User: The target is an outer membrane protein from Prevotellaceae; the sequence shown may be one domain of it. The binder is an 85-residue minibinder.

Target sequence: MIKKLLMLVLFLAPLTINAQKFAHFDLEATASQLPAYKQAMTELQTLGQQYQKNLDDMQKELQAKYDKYSKEVNEKTPQNIKDRYAQELQQMSDKLEQARQDNAKAFQEAQQQKMQPITQKVLDAVQAVAKEGNYVYIMDVATARANSIFINTAVSEDVTAKVKAKLGI

Starting binder sequence: SSRIERIIELLLYYLRRRYRRFKSSGDDDNSISRIFYGIRLRRQIRRLERFLQIFRSNPDGGAGNWYLFYQLDDAFAEVRDILLS

The structures here, and every binding effect described, are computed predictions rather than measurements.

The first mutant changes S to E at position 33, in the binder's second helix. S33 only grazes the target's Y66. What does the substitution do?

Advisor: It is computed to be favorable, so E33 enters the parent sequence. E33 itself makes only slight contact with the target's Y66 and S70. The clearer change is nearby: binder R43 now packs against the target's E97 and forms a salt bridge with it. The added negative charge may help to organize this charged surface, but the contacts don't prove that.

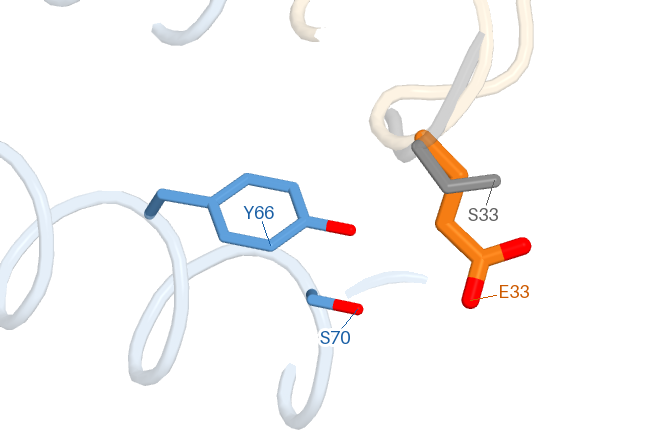
Close-up of the S to E substitution at position 33, old side chain gray, new one orange, and target residues Y66 and S70 blue. Only one of the repeated predictions is pictured each time, with dashes for its possible hydrogen bonds; the text goes by what most predictions agree on, which may be fewer bonds.

User: Position 33 now holds E, lightly touching the target's Y66 and S70. What if E becomes W there?

Advisor: The mutant is far less likely to bind, by the model, and the parent sequence keeps E33. The prediction no longer settles on a trustworthy placement of the binder, so there are no new contacts to interpret. A likely reason is that a large, mostly nonpolar ring suits this lightly touched position poorly.

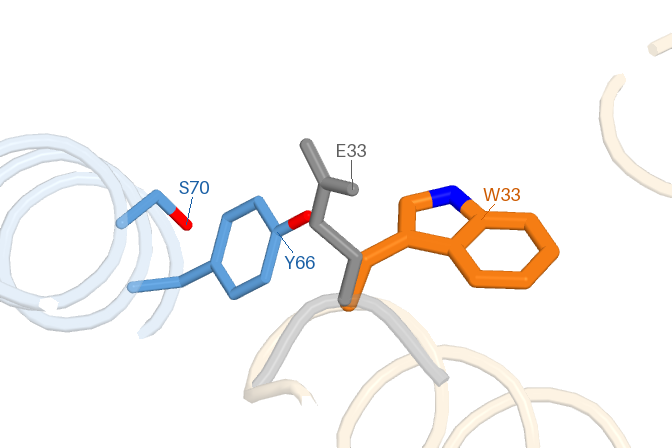
Close-up of the E to W substitution at position 33, with target residues Y66 and S70.

User: F is smaller than W but still aromatic. How does E to F at position 33 fare, given the same slight contacts to start from?

Advisor: It is predicted to bind much more weakly, and E33 stays. Again the model gives no dependable arrangement of the two chains. F shares with W the loss of charge and the gain of a greasy ring, which probably accounts for both results.

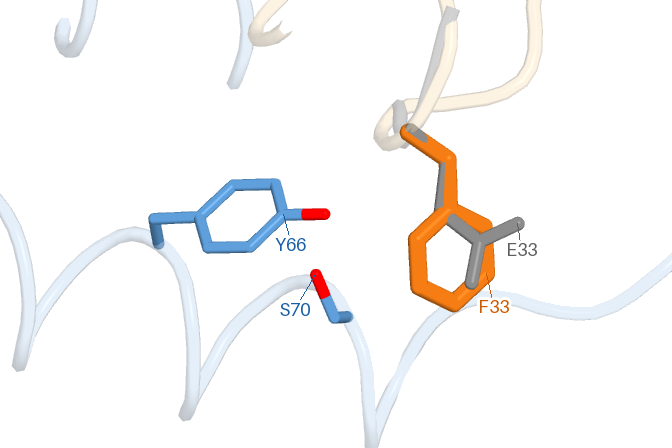
Close-up of the E to F substitution at position 33, with target residues Y66 and S70.

User: In the third helix, E78 lies at the edge of the interface, just touching the target's R100. What follows from E to G at position 78?

Advisor: This substitution is computed to be strongly unfavorable, and the parent sequence is unchanged. G78 has no lasting contact with the target. Around it, binder R43 gives up its salt bridge with E97 and its hydrogen bond to S93, bonding to Q59 instead, while binder Q71 picks up a hydrogen bond to R100. Losing a negative charge beside the positive R100 is a plausible cause.

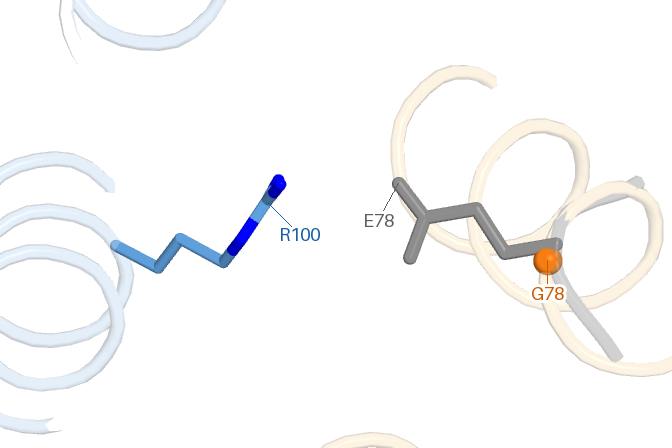
Close-up of the E to G substitution at position 78, with target residue R100.

User: Y67, also in the third helix, packs against the target's G48, Y51 and F107. What happens with Y to Q at position 67?

Advisor: By the model, the mutant is far less likely to bind, so Y67 remains. No reliable pose survives the change. Q is polar and has no ring, so it probably cannot replace an aromatic side chain set between the target's Y51 and F107.

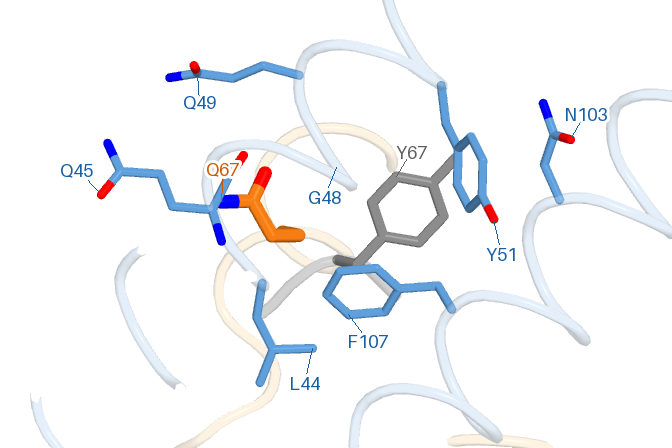
Close-up of the Y to Q substitution at position 67, with target residues L44, Q45, G48, Q49, Y51, N103 and F107.

User: Back in the second helix, I32 packs against the target's Y66 and V73. What is the effect of I to M at position 32?

Advisor: The mutant is predicted to bind more tightly, and M32 joins the parent sequence. M32 packs on Y69, S70, V73 and Y85, giving up Y66 but covering a broader patch. Its longer, flexible, nonpolar side chain likely suits this mostly aromatic surface.

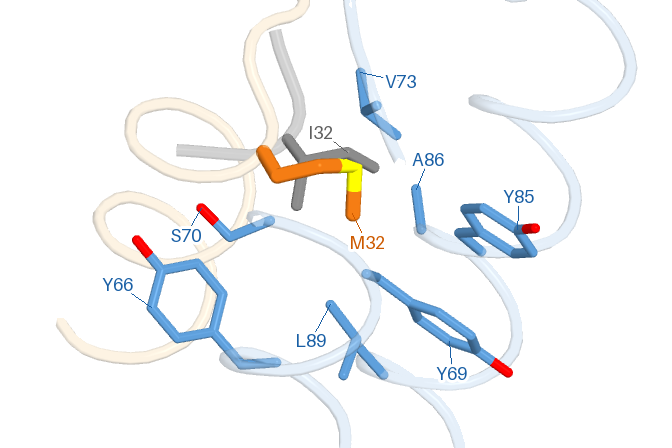
Close-up of the I to M substitution at position 32, with target residues Y66, Y69, S70, V73, Y85, A86 and L89.

User: In the current parent sequence, W66 of the binder packs on the target's Q45 and F107. Does W to F at position 66 matter?

Advisor: Hardly: the mutant is about as likely to bind, by the model, and W66 is kept. F66 still packs on Q45 and F107 and adds M41 and L44. Both side chains are aromatic and largely nonpolar, which may be why either is accepted.

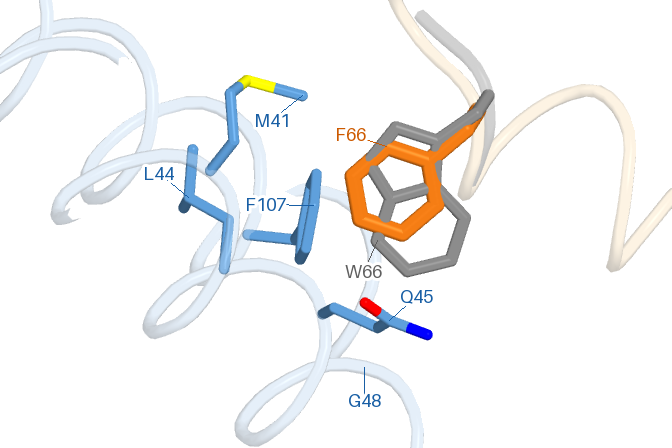
Close-up of the W to F substitution at position 66, with target residues M41, L44, Q45, G48 and F107.

User: F36, in the second helix, sits against the target's L62 and Y66. What does F to W at position 36 do?

Advisor: The computed effect is neutral, so F36 stays. W36 keeps both contacts and adds Q63, while elsewhere binder R50 loses its salt bridge with E97. The extra packing and the lost charge pairing may offset each other.

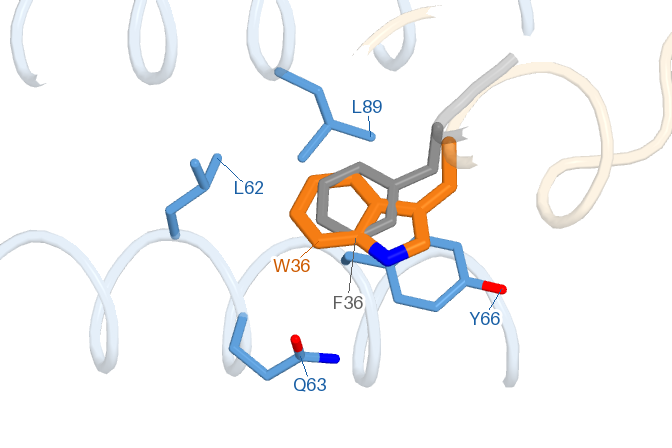
Close-up of the F to W substitution at position 36, with target residues L62, Q63, Y66 and L89.

User: One mutant combines three substitutions: R to Q at position 40, W to M at position 66 and Y to F at position 67. R40 has no steady contact, W66 packs on the target's Q45 and F107, and Y67 packs on G48, Y51 and F107. What is the combined result?

Advisor: Together they are predicted to bind more weakly, and none is carried forward. Yet packing increases: M66 adds M41 and L44, F67 adds N103 and A104, and Q40 grazes Q59 and L62. Binder R43 swaps its hydrogen bond to S93 for one to Q59, and binder D74 comes close to the target's D56, where like charges should repel. That may contribute, but the trial cannot say which substitution is to blame.

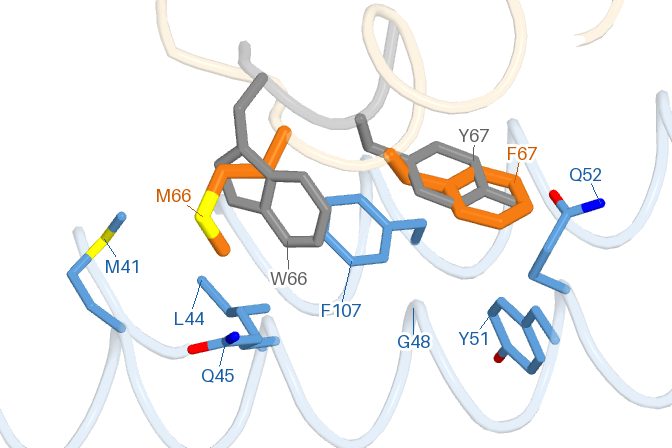
Close-up of Y to F at position 67 and W to M at position 66, with target residues M41, L44, Q45, G48, Y51, Q52 and F107.

User: S85 is the binder's final residue and has no steady contact with the target. Does S to Q at position 85 change anything?

Advisor: Binding is predicted to be essentially unchanged, and the parent sequence keeps S85. Q85 doesn't hold on to the target either, so a neutral result is unsurprising.

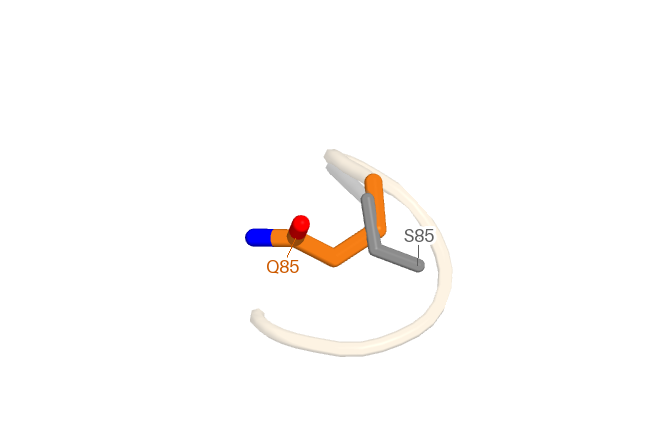
Close-up of the S to Q substitution at position 85, with no target residue close enough to be drawn.

User: Another triple mutant has I to V at position 39, R to V at position 50 and N to R at position 65. I39 packs on the target's L89 and Q90; R50 packs on Q101 and pairs with E97; N65, in a loop, grazes Q111. How does it do?

Advisor: The set is computed to be strongly unfavorable, and all three are dropped. V39 still packs on L89 and Q90, V50 still meets Q101, and R65 still only grazes Q111. V50 cannot keep the salt bridge with E97, and binder D74 loses its own with R100. Lost charge pairing is a reasonable suspect, though the three substitutions are not separated.

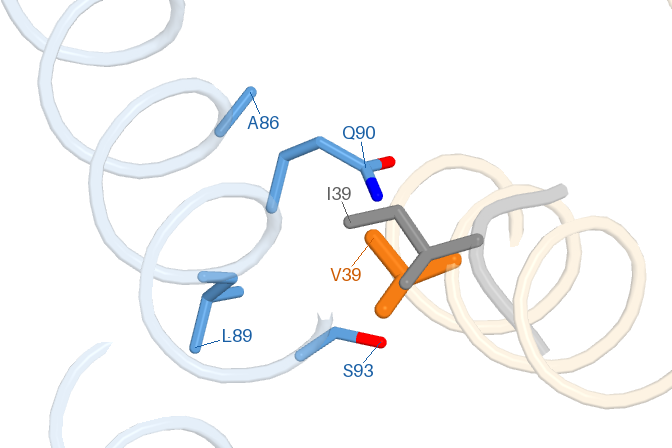
Close-up of the I to V substitution at position 39, with target residues A86, L89, Q90 and S93.

User: R43 hydrogen-bonds to the target's S93 and both packs on and pairs with E97. Is K an adequate stand-in, with R to K at position 43?

Advisor: Not by the model, which makes the mutant far less likely to bind; R43 stays. The binder's placement becomes uncertain, so its contacts can't be read. K keeps the positive charge, so charge alone is evidently not enough here, but the prediction doesn't show what is missing.

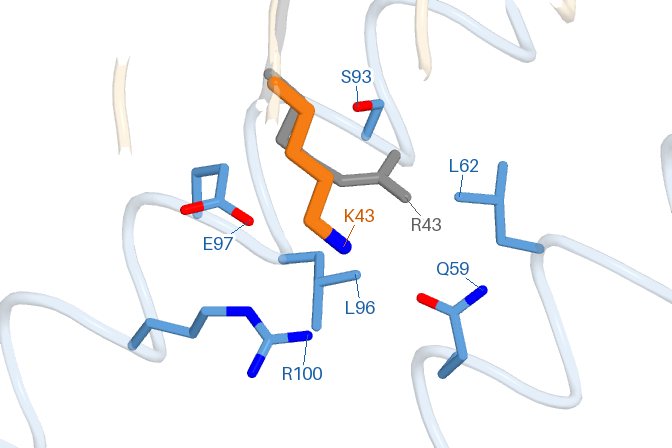
The R to K substitution at position 43, laid onto the earlier design's pose, with target residues Q59, L62, S93, L96, E97 and R100.

User: N30 is in a loop, brushing the target's Q79 and K82. What does N to D at position 30 bring?

Advisor: No real change in predicted binding, so N30 is retained. That is despite D30 forming a hydrogen bond to Q79 and a salt bridge with K82. Perhaps the cost of drawing charged groups out of water cancels the gain.

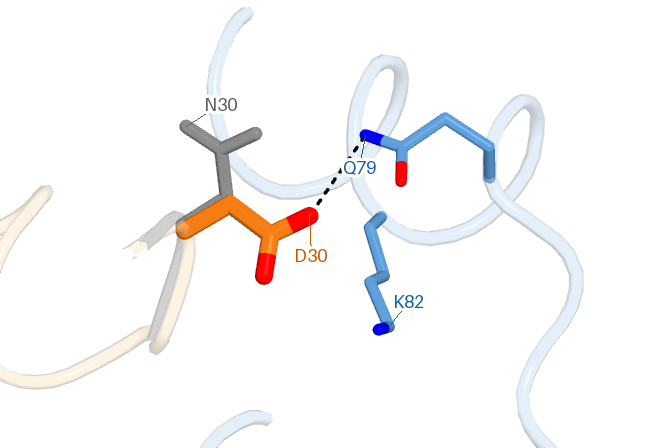
Close-up of the N to D substitution at position 30, with target residues Q79 and K82.

User: I39 packs on the target's L89 and Q90. How does I to H at position 39 turn out?

Advisor: The mutant is predicted to bind much more weakly, and I39 is kept. The model loses confidence in how the chains fit together. H is more polar than I, a probable handicap beside L89.

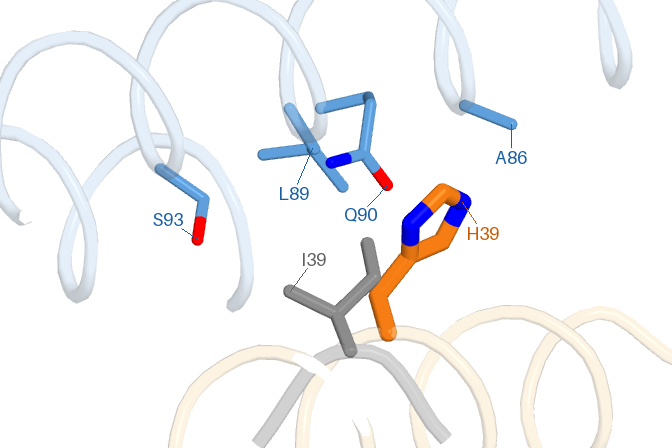
Close-up of the I to H substitution at position 39, with target residues A86, L89, Q90 and S93.

User: The next mutant joins R to S at position 43, G to A at position 64 and W to F at position 66. R43 bonds to the target's S93 and E97, the backbone of G64 hydrogen-bonds to Q111, and W66 packs on Q45 and F107. What do the three do together?

Advisor: The combination is more likely to bind, by the model, and all three enter the parent sequence. S43 keeps a hydrogen bond to E97, A64 has no steady contact, and F66 packs on M41, L44, Q45 and F107. Binder N65 now packs on F107 and Y67 adds N103, while D74 loses its salt bridge with R100. W to F alone was neutral, so the gain probably needs one or both of the others; which one is not resolved.

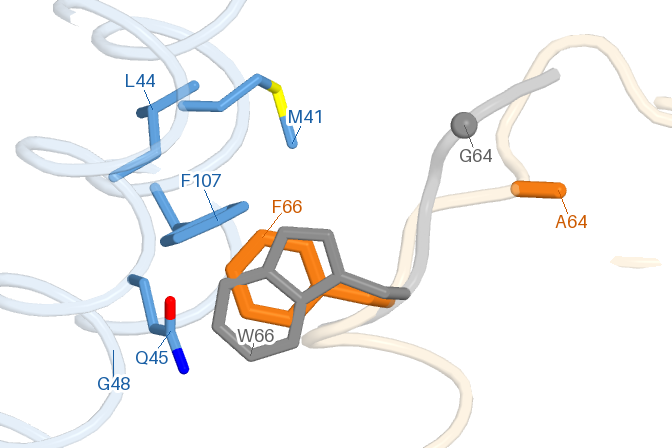
Close-up of W to F at position 66 and G to A at position 64, with target residues M41, L44, Q45, G48 and F107.

User: In this updated parent sequence, F36 still packs on the target's L62 and Y66. What about F to M at position 36?

Advisor: It is computed to be neither favorable nor unfavorable, and F36 remains. M36 packs on the same two residues. Both side chains are large and nonpolar, which likely explains the tie.

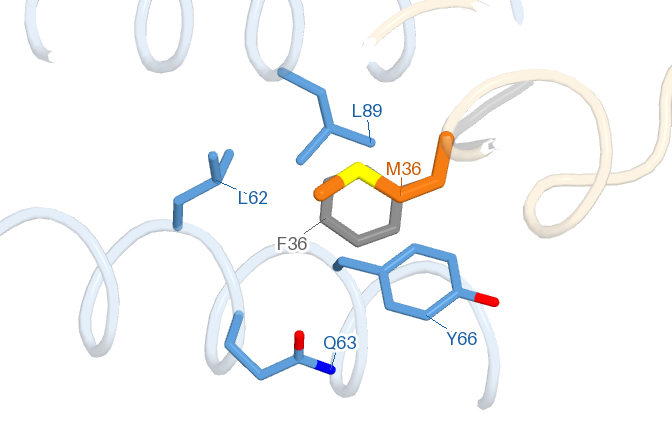
Close-up of the F to M substitution at position 36, with target residues L62, Q63, Y66 and L89.

User: N30 still grazes the target's Q79 and K82. Does N to D at position 30 behave differently in the new parent sequence?

Advisor: No, predicted binding again stays level, and N30 is kept. D30 makes the same hydrogen bond to Q79 and salt bridge with K82. The same balance between charge pairing and lost water contact could apply.

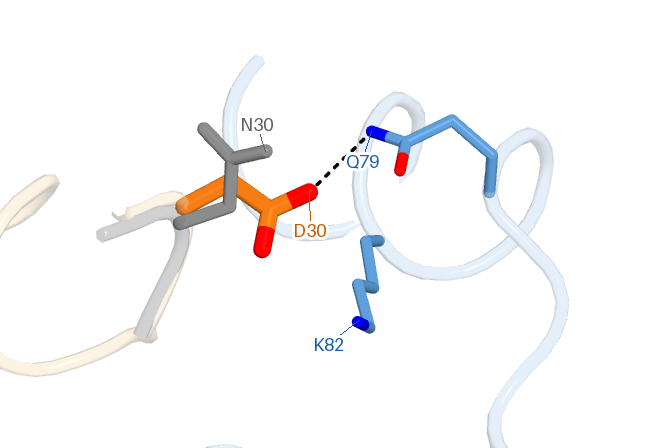
Close-up of the N to D substitution at position 30, with target residues Q79 and K82.

User: I39 keeps its packing on the target's L89 and Q90. What results from I to Y at position 39?

Advisor: The mutant is far less likely to bind, by the model, so I39 stays. No firm pose emerges. Y is bulkier than I and carries a polar hydroxyl, and either trait may be unwelcome here.

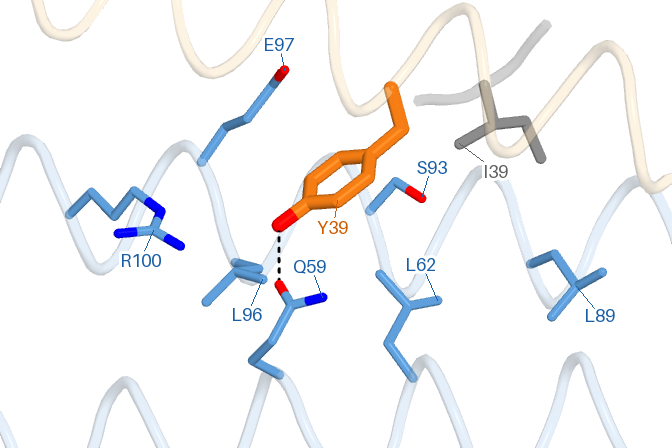
Close-up of the I to Y substitution at position 39, with target residues Q59, L62, L89, S93, L96, E97 and R100.

User: Which sequence comes out best overall?

Advisor: The best is the parent sequence as it now stands, with M32, E33, S43, A64 and F66. It is predicted to bind far more tightly than the starting sequence, with a confidently modelled interface.

Final binder sequence: SSRIERIIELLLYYLRRRYRRFKSSGDDDNSMERIFYGIRLRSQIRRLERFLQIFRSNPDGGAANFYLFYQLDDAFAEVRDILLS

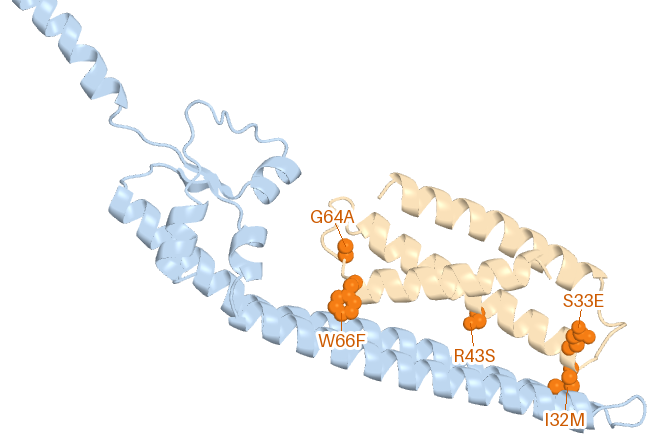
The whole final complex, target pale blue and binder pale orange, with the side chains that differ from the start as orange spheres.

User: What, then, does this target want from a binder?

Advisor: The predictions favor a nonpolar face on the second helix. Position 32 does well with a long, flexible M against the target's Y69, V73 and Y85. Position 36 needs a large nonpolar side chain over L62 and Y66, and F, W and M all serve. Position 39 favors I beside L89 and Q90; H and Y are strongly disfavored, and V was tried only within a failing triple mutant.

On the third helix, the predictions favor an aromatic side chain at position 67, near Y51 and F107. Q fails there, and F remains unresolved because it came with other changes. Position 66 accepts W or F near Q45 and F107, while M was seen only in a weaker combination.

Polar and charged positions need more care. Position 33 favors E, tolerates S, and should not receive W or F. Position 78 favors E near R100 over G. At position 43, K is a poor replacement for R, whereas S appears in a better combination but has no test of its own. Position 50 is best left as R until V is tested alone.

Finally, a new contact is not a guaranteed gain: D at position 30 adds a salt bridge with K82 without improving predicted binding. The predictions favor keeping the nonpolar core intact and testing combined substitutions one at a time before crediting any of them.